Fitting an antibody to a winged helix-turn-helix domain

Glycine and alanine give an antibody little to grip, so a site rich in them has to be recognized largely through its backbone and shape. This site, on a bacterial winged helix-turn-helix domain-containing protein, centered on such a loop, flanked by helices and strands with a mix of nonpolar and charged side chains.

The target sequence: MLTVKIGENAGLVWNALQGGALSTKALKKATKLKEADLNLALGWLAREDKIGFEVTDAETLVSLK

The starting antibody Fv: VH: EVQLVQSGAEVKKPGASVKVSCKASGYISTSQPTHWVRQAPGQGLEWIGYIIAGIGITTYARKFQGRVTMTADTSTSTVYMELSSLRSEDTAVYYCARPSVRIPFALAYWGQGTLVTVSS VL: DVQVTQSPSSLSASVGDRVTITCRSSQSVRDLRGINQLSWYLHKPGKAPQLLIYEASNRLSGVPDRFSGSGSGTDFTLTISSLQPEDFATYYCQQGRVPPWTFGQGTKVEIK

Modelled complex:
């Protein structure tokens, strides 16, 4: 079920951020998620106000709120 | 209160590997990382990396990529750090360390240290 | 990566002196909540490092109040208001905002 999978991936991403902020590239590497799955998980966490983003010219940095 | 107890000192030859254990007693969160930090003689503290034991996610300093492997056994609250292809400059005291629940981005709990000596 | 640099590398002081150690990071260590993820540790030979200050200015429980931390963004200071015999040690700052976590090179505080 897609909703369950997104929620599980969101938990994985949330756990990966427990050591500090990571770029979306670093998150993809750490979680081994496909880009589409990572983006859905990020959307889930952002919707729940669990993460924030810092966007620069070179990268998007994700961190826990 | 958390206590971290590490395995004993090791003497190794260049090219060998070493595996240091770190066992936690008391409550620990498997979603918070266990870090490894070393200090070579006459040098400062050097961060090696961490493992998030509950999910097995690791992050290593670039200097150690390819030579370090961290693993966990959550049933025994133990993490391991294995460093391969040892050289004399790897001689150091190796520490495991953890944040507290309320202080997630500093290292409140430290093991007693494990001296690893690499000599021919 | 975020580098942190301490100054001075060493200093000599007497019991009762005020000691100031600075730490500068190459990038801001302030997180999205506005919290500066900069910590200070004390390290003596043969012992594990001890956390003193977290989040720039918060003393860990049990740390004497002669230790204080200040600063924000990229510039931070550890102050020991009146140095005691047990304070002769090496002090490290550490940033915890972005892996890899990084330590300053250390400041050795020696008895004059």
């Amino acid at each position: 079920m897609l909703t369950v999978k997104i929620g599980e991936n969101a938990g994985l991403v949330w756990n990966a951020l427990q050591g500090g902020a990571l770029s979306t590239k670093a998150l993809k590497k750490a979680t081994k998620l496909k880009e589409a799955d990572l983006n859905l998980a990020l959307g889930w966490l952002a919707r729940e106000d669990k993460i924030g983003f810092e966007v620069t010219d070179a990268e998007t940095l994700v961190s826990l709120k | 209160e958390v206590q971290l107890v590490q395995s004993g000192a090791e003497v190794k030859k260049p090219g060998a590997s070493v595996k240091v254990s770190c066992k936690a007693s008391g409550y620990i969160s498997t979603s918070q990382p266990t870090h490894w930090v070393r200090q070579a003689p006459g040098q400062g503290l050097e961060w090696i990396g961490y493992i998030i034991a509950g999910i097995g996610i690791t992050t290593y300093a670039r200097k150690f990529q390819g030579r370090v492997t961290m693993t966990a056994d959550t049933s025994t609250s133990t993490v391991y750090m294995e460093l391969s292809s040892l050289r004399s400059e790897d001689t150091a005291v190796y520490y495991c360390a953890r944040p507290s629940v309320r202080i997630p981005f500093a290292l409140a709990y430290w093991g007693q240290g494990t001296l690893v000596t690499v000599s021919s | 990566d975020v580098q942190v640099t301490q100054s001075p590398s060493s200093l000599s002081a007497s019991v009762g002196d005020r000691v100031t150690i600075t730490c500068r990071s190459s990038q801001s260590v302030r997180d999205l909540r506005g919290i500066n993820q900069l910590s200070w540790y004390l390290h003596k030979p043969g012992k594990a490092p001890q956390l003193l200050i977290y989040e720039a200015s918060n003393r860990l429980s049990g740390v004497p109040d002669r230790f204080s931390g200040s600063g924000s963004g990229t510039d931070f200071t550890l102050t020991i208001s009146s140095l005691q015999p047990e304070d002769f040690a090496t002090y490290y700052c550490q940033q915890g905002r972005v892996p890899p976590w990084t330590f300053g090179q250390g400041t050795k505080v020696e008895i004059k």

All structures and binding outcomes here were predicted by computation, not measured. Numbering runs sequentially along each chain, and antibody residues are marked VH or VL, while unmarked residues are the target's. Each mutant was compared with the parent sequence, the best design up to that point.

The first mutant combined two VH swaps, P to N at position 33 and I to N at position 57. The proline had touched Q18, and the isoleucine A16, A30 and T31. Computed binding went down sharply, with no reliable pose. Lost nonpolar packing at either position may have been responsible.

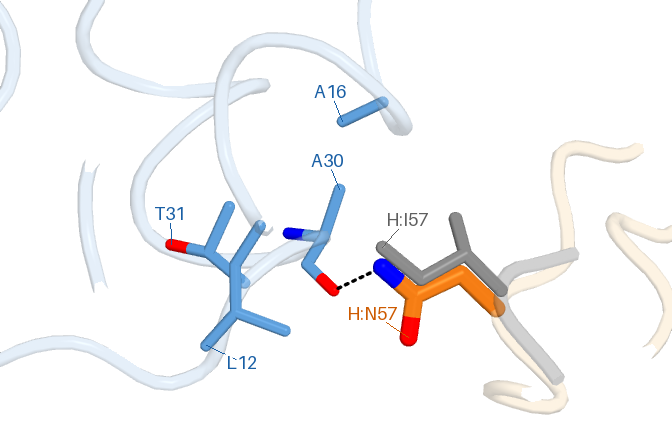
VH I to N at position 57, with the old side chain gray, the new one orange, and target residues L12, A16, A30 and T31 blue. Dashes in these pictures mark polar contacts in a single prediction; a bond that most other predictions lack is treated as absent in the text.

Next, I to L at VH position 57 came with L to K at VL position 32, whose leucine had rested on G52. This mutant scored far below the parent sequence. It could not be placed confidently, and the effects of altered shape and added charge could not be separated.

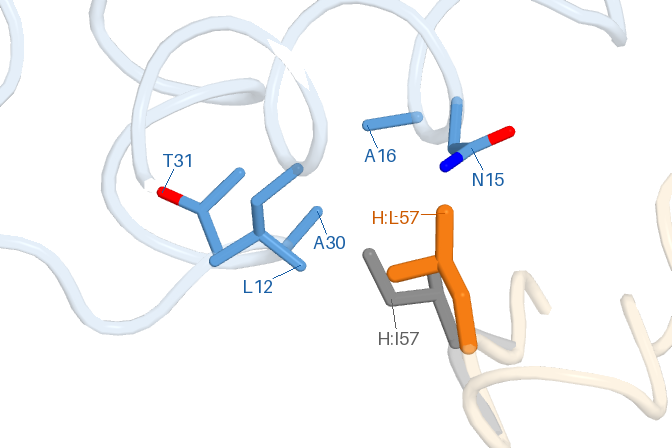
VH I to L at position 57, overlaid on the parent pose near A16, A30 and T31.

A lone swap, P to Y at VH position 33, replaced the proline beside Q18. It was predicted to be harmful. The pose was uncertain, but the loop may have benefited from proline's compact, rigid ring.

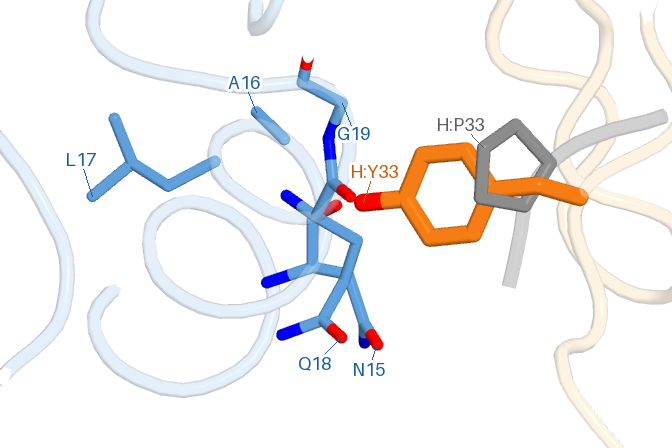
VH P to Y at position 33, overlaid on the parent pose near Q18 and G19.

I to F at VH position 52 enlarged a side chain that had packed against A16. Computed binding fell steeply. No dependable pose emerged, so a poor fit for the ring in this parent was only a guess.

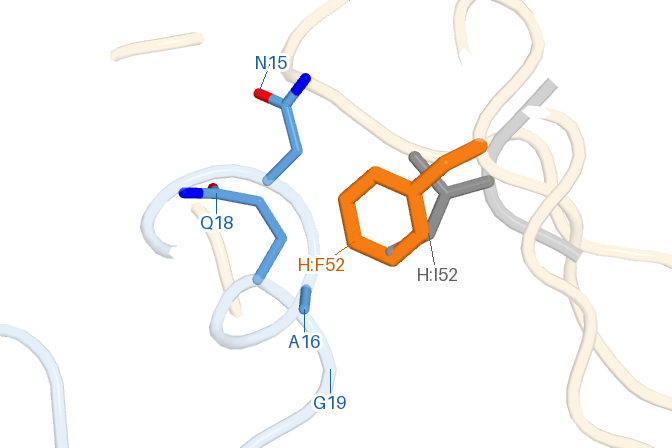
VH I to F at position 52, with N15, A16, Q18 and G19.

F to G at VH position 105 removed a ring lying on G19 and G20. The swap was predicted to be harmless, though no improvement, and was not kept. Glycine made no lasting contact and VH P33 left Q18, while VL V98 settled against A21, perhaps compensating.

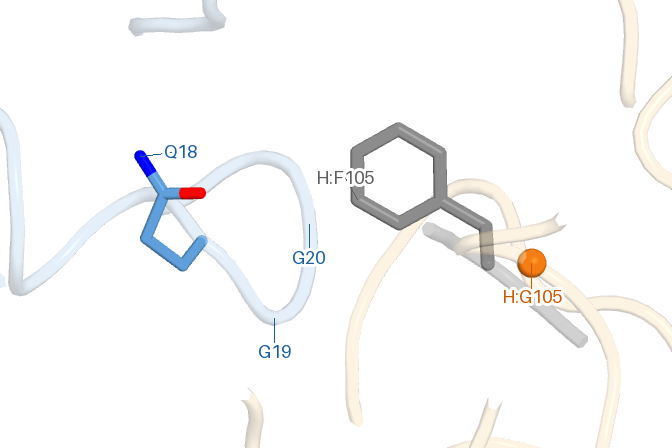
VH F to G at position 105, with Q18, G19 and G20.

Y to Q at VH position 50 was paired with V to L at VL position 98. The tyrosine had lain against G19, while the valine only grazed A21. The pair made a poorer predicted binder, with no trustworthy pose to show which swap mattered.

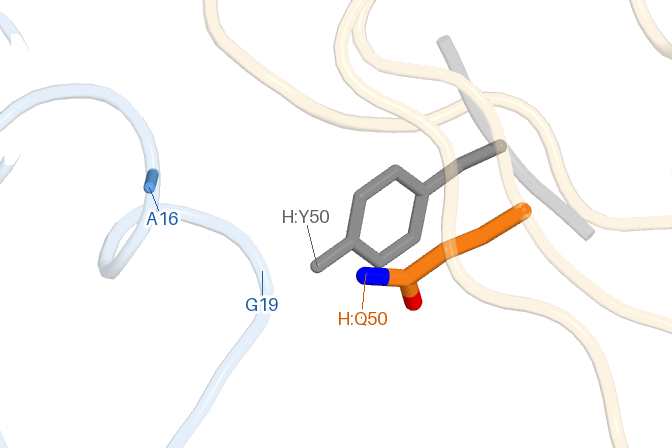
VH Y to Q at position 50, with A16 and G19.

P to V at VL position 99 replaced a proline touching G19, G20 and L22. Computed binding went up, and this became the parent sequence. Valine packed against G20 and L22 and formed a backbone-to-backbone hydrogen bond with A21, while VH I57 reached L12. Proline lacks a backbone NH, so supplying one probably helped the two loops pair.

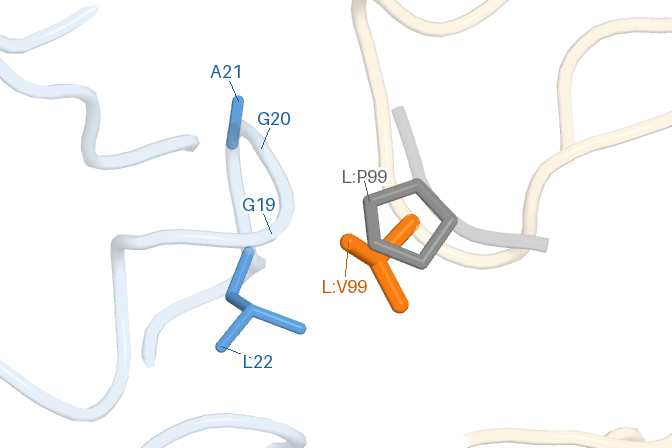
VL P to V at position 99, with G19, G20, A21 and L22.

R to S at VL position 97 replaced an arginine that had a salt bridge to E54 and a backbone hydrogen bond to A21. It was predicted to destabilize the complex severely. The pose was unresolved, but serine cannot pair charges with glutamate, making the salt bridge the likely loss.

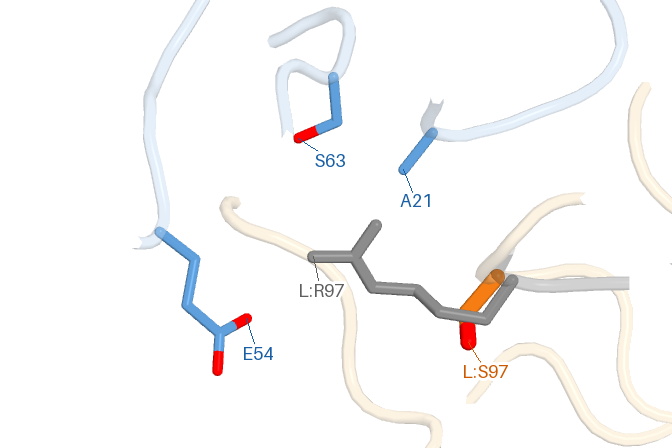
VL R to S at position 97, with A21, E54 and S63.

F to T at VH position 105 exchanged the ring on G19 and G20 for a small, polar, branched side chain. The mutant scored below the parent sequence. Threonine found no stable contact, and VH I57 lost T31. It may have given up packing without offering glycine's flexibility.

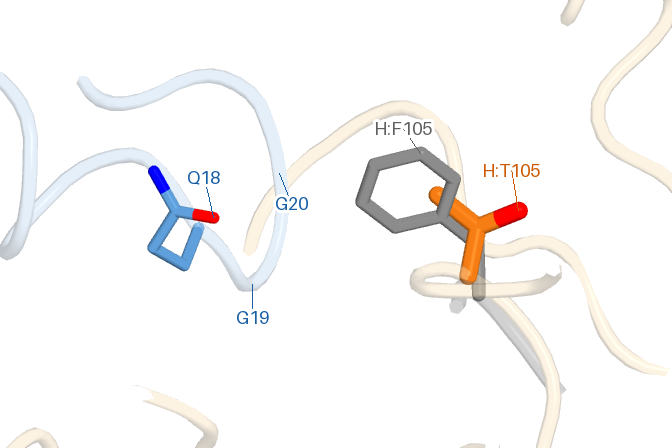
VH F to T at position 105, with Q18, G19 and G20.

V to I at VL position 98 lengthened a side chain that by then touched L61. This was predicted to be helpful and was kept. Isoleucine stayed on L61, perhaps filling the space better. Elsewhere, framework residue VH Q65 gained a hydrogen bond to K29, and VH I57 slipped off T31.

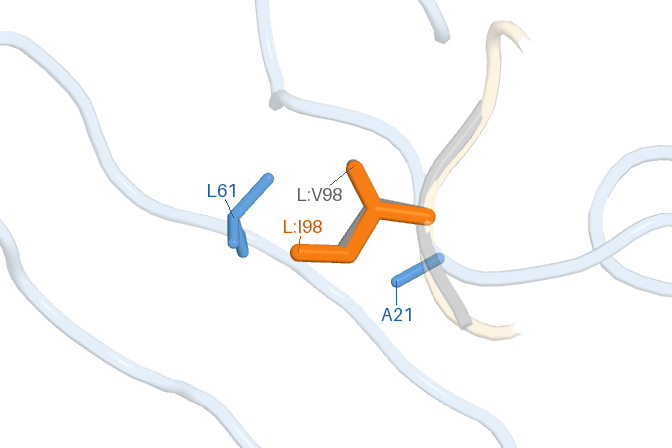
VL V to I at position 98, with A21 and L61.

F to L at VH position 105 traded the ring over G19 and G20 for a smaller nonpolar group. Computed binding rose, and the swap was carried forward. Leucine touched only G19, so the contacts did not explain the gain, though it may have fitted more comfortably.

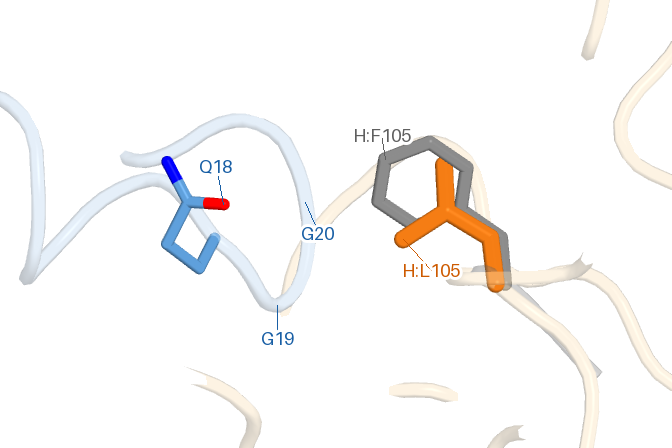
VH F to L at position 105, with Q18, G19 and G20.

V to S at VL position 99 altered the residue that packed against G20 and L22 and bonded to A21. The result was a poorer predicted binder. Serine kept the backbone bond and L22 but lost G20, and VH I57 lost A30. Valine's nonpolar bulk apparently mattered alongside its backbone.

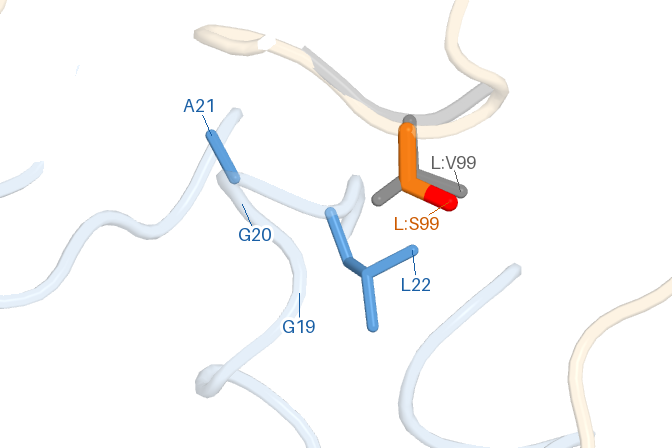
VL V to S at position 99, with G20, A21 and L22.

Two VL swaps followed, I to T at position 98 and V to Y at position 99, changing the residues against L61, G20 and L22. Computed binding dropped a long way, leaving no convincing pose. Added polarity beside L61, crowding by tyrosine, or both could have contributed.

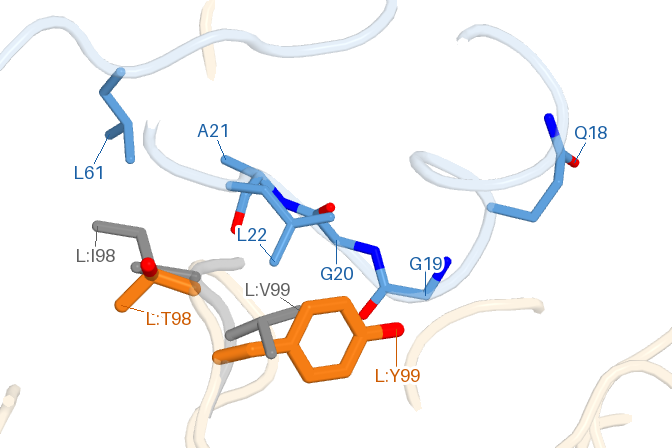
VL I to T at position 98 and V to Y at position 99, overlaid on the parent pose near G20, A21, L22 and L61.

I to F at VH position 52 returned, together with R to K at VL position 33. The old residues had touched A16 and K65, respectively. The pair was predicted to stabilize the complex and entered the parent sequence. Phenylalanine lay against Q18, the new lysine stayed on K65, and VL L32 also reached K65. Since the same phenylalanine had scored very poorly alone, its effect seemed to depend on the accompanying lysine or the swaps kept in between.

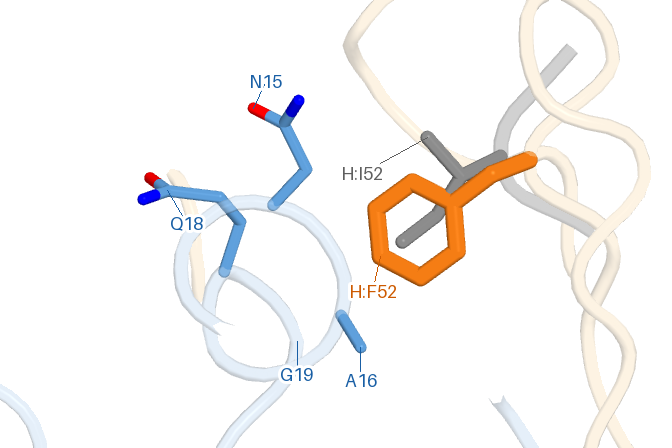
VH I to F at position 52, with N15, A16, Q18 and G19.

Another mutant carried L to Q at VL position 32 and I to Q at VL position 98. The leucine had covered G52, S63 and K65, and the isoleucine L61. It scored far below the parent sequence. No pose was reliable, but polar amides plausibly made poor substitutes for nonpolar packing along the strands.

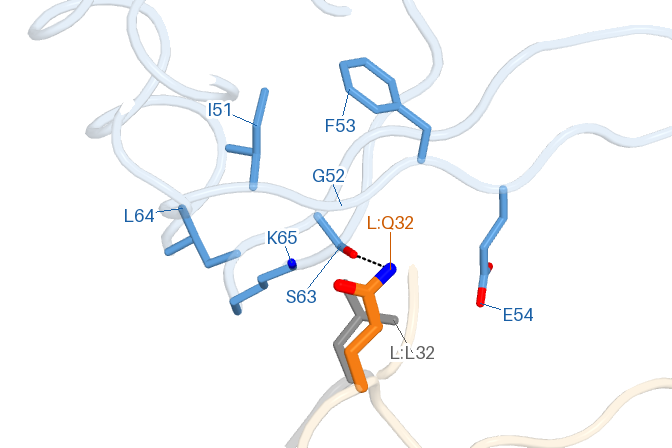
VL L to Q at position 32, with G52, S63 and K65.

F to S at VH position 52 came with G to D at VL position 96. The ring had rested on Q18, while the glycine just brushed G19 and G20. Together they were predicted to be very harmful. Serine hydrogen-bonded to N15, VH Y50 to A16 and VH A53 to Q18, but VH I57 lost T31 and VL L32 lost S63 and K65. Aspartate only skimmed G19. Lost packing or an unpaired charge may have outweighed the new bonds.

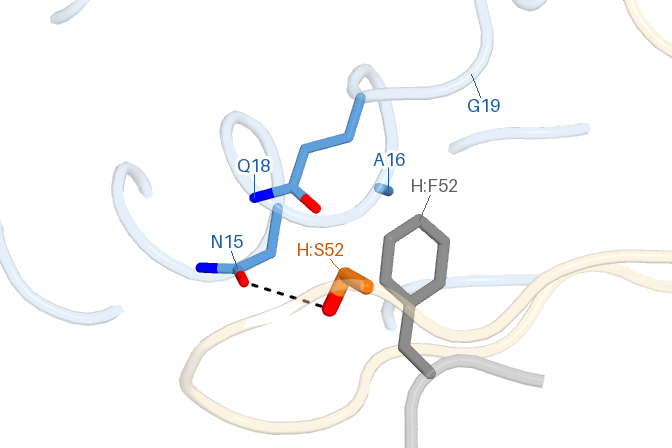
VH F to S at position 52, with N15, A16 and Q18.

L to I at VL position 32 moved the branch point of the side chain on G52, S63 and K65. Computed binding went down. Isoleucine touched the same residues, suggesting a difference in fit too subtle for the contacts to reveal.

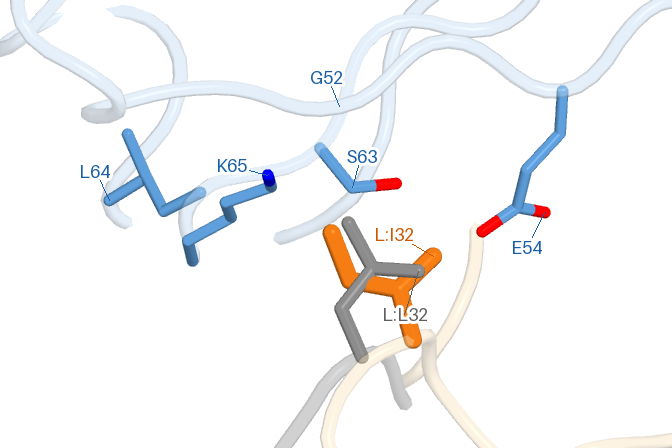
VL L to I at position 32, with G52, S63 and K65.

The best design of the series carried VH F52 and L105 with VL K33, I98 and V99. It was a far better predicted binder than the start, with a confidently modelled interface.

Its sequence: VH: EVQLVQSGAEVKKPGASVKVSCKASGYISTSQPTHWVRQAPGQGLEWIGYIFAGIGITTYARKFQGRVTMTADTSTSTVYMELSSLRSEDTAVYYCARPSVRIPLALAYWGQGTLVTVSS VL: DVQVTQSPSSLSASVGDRVTITCRSSQSVRDLKGINQLSWYLHKPGKAPQLLIYEASNRLSGVPDRFSGSGSGTDFTLTISSLQPEDFATYYCQQGRIVPWTFGQGTKVEIK

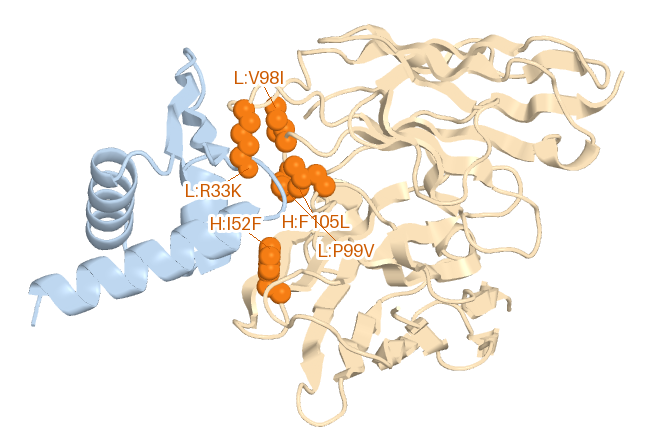
The final complex, with the target pale blue, the antibody pale orange, and side chains that differ from the start as orange spheres.

For this target, the predictions favored hydrogen bonds to the central loop's backbone, surrounded by nonpolar packing. VL R97 and V99 bonded to the target's A21, and VL W101, never varied, to G19. The preferred VL side chains were arginine at 97 for E54, isoleucine at 98 for L61, leucine at 32 for G52, S63 and K65, and at 99 a compact nonpolar residue with a free backbone NH.

In VH, the predictions favored leucine at 105 and retaining tyrosine at 50, both against G19, and isoleucine at 57 against the helices, although positions 50 and 57 were only changed in pairs of swaps. Phenylalanine at VH 52 was favored only in the later background with VL K33. The things to avoid were losing the salt bridge, trading nonpolar contacts for polar side chains, replacing VH P33, and assuming that leucine and isoleucine are interchangeable.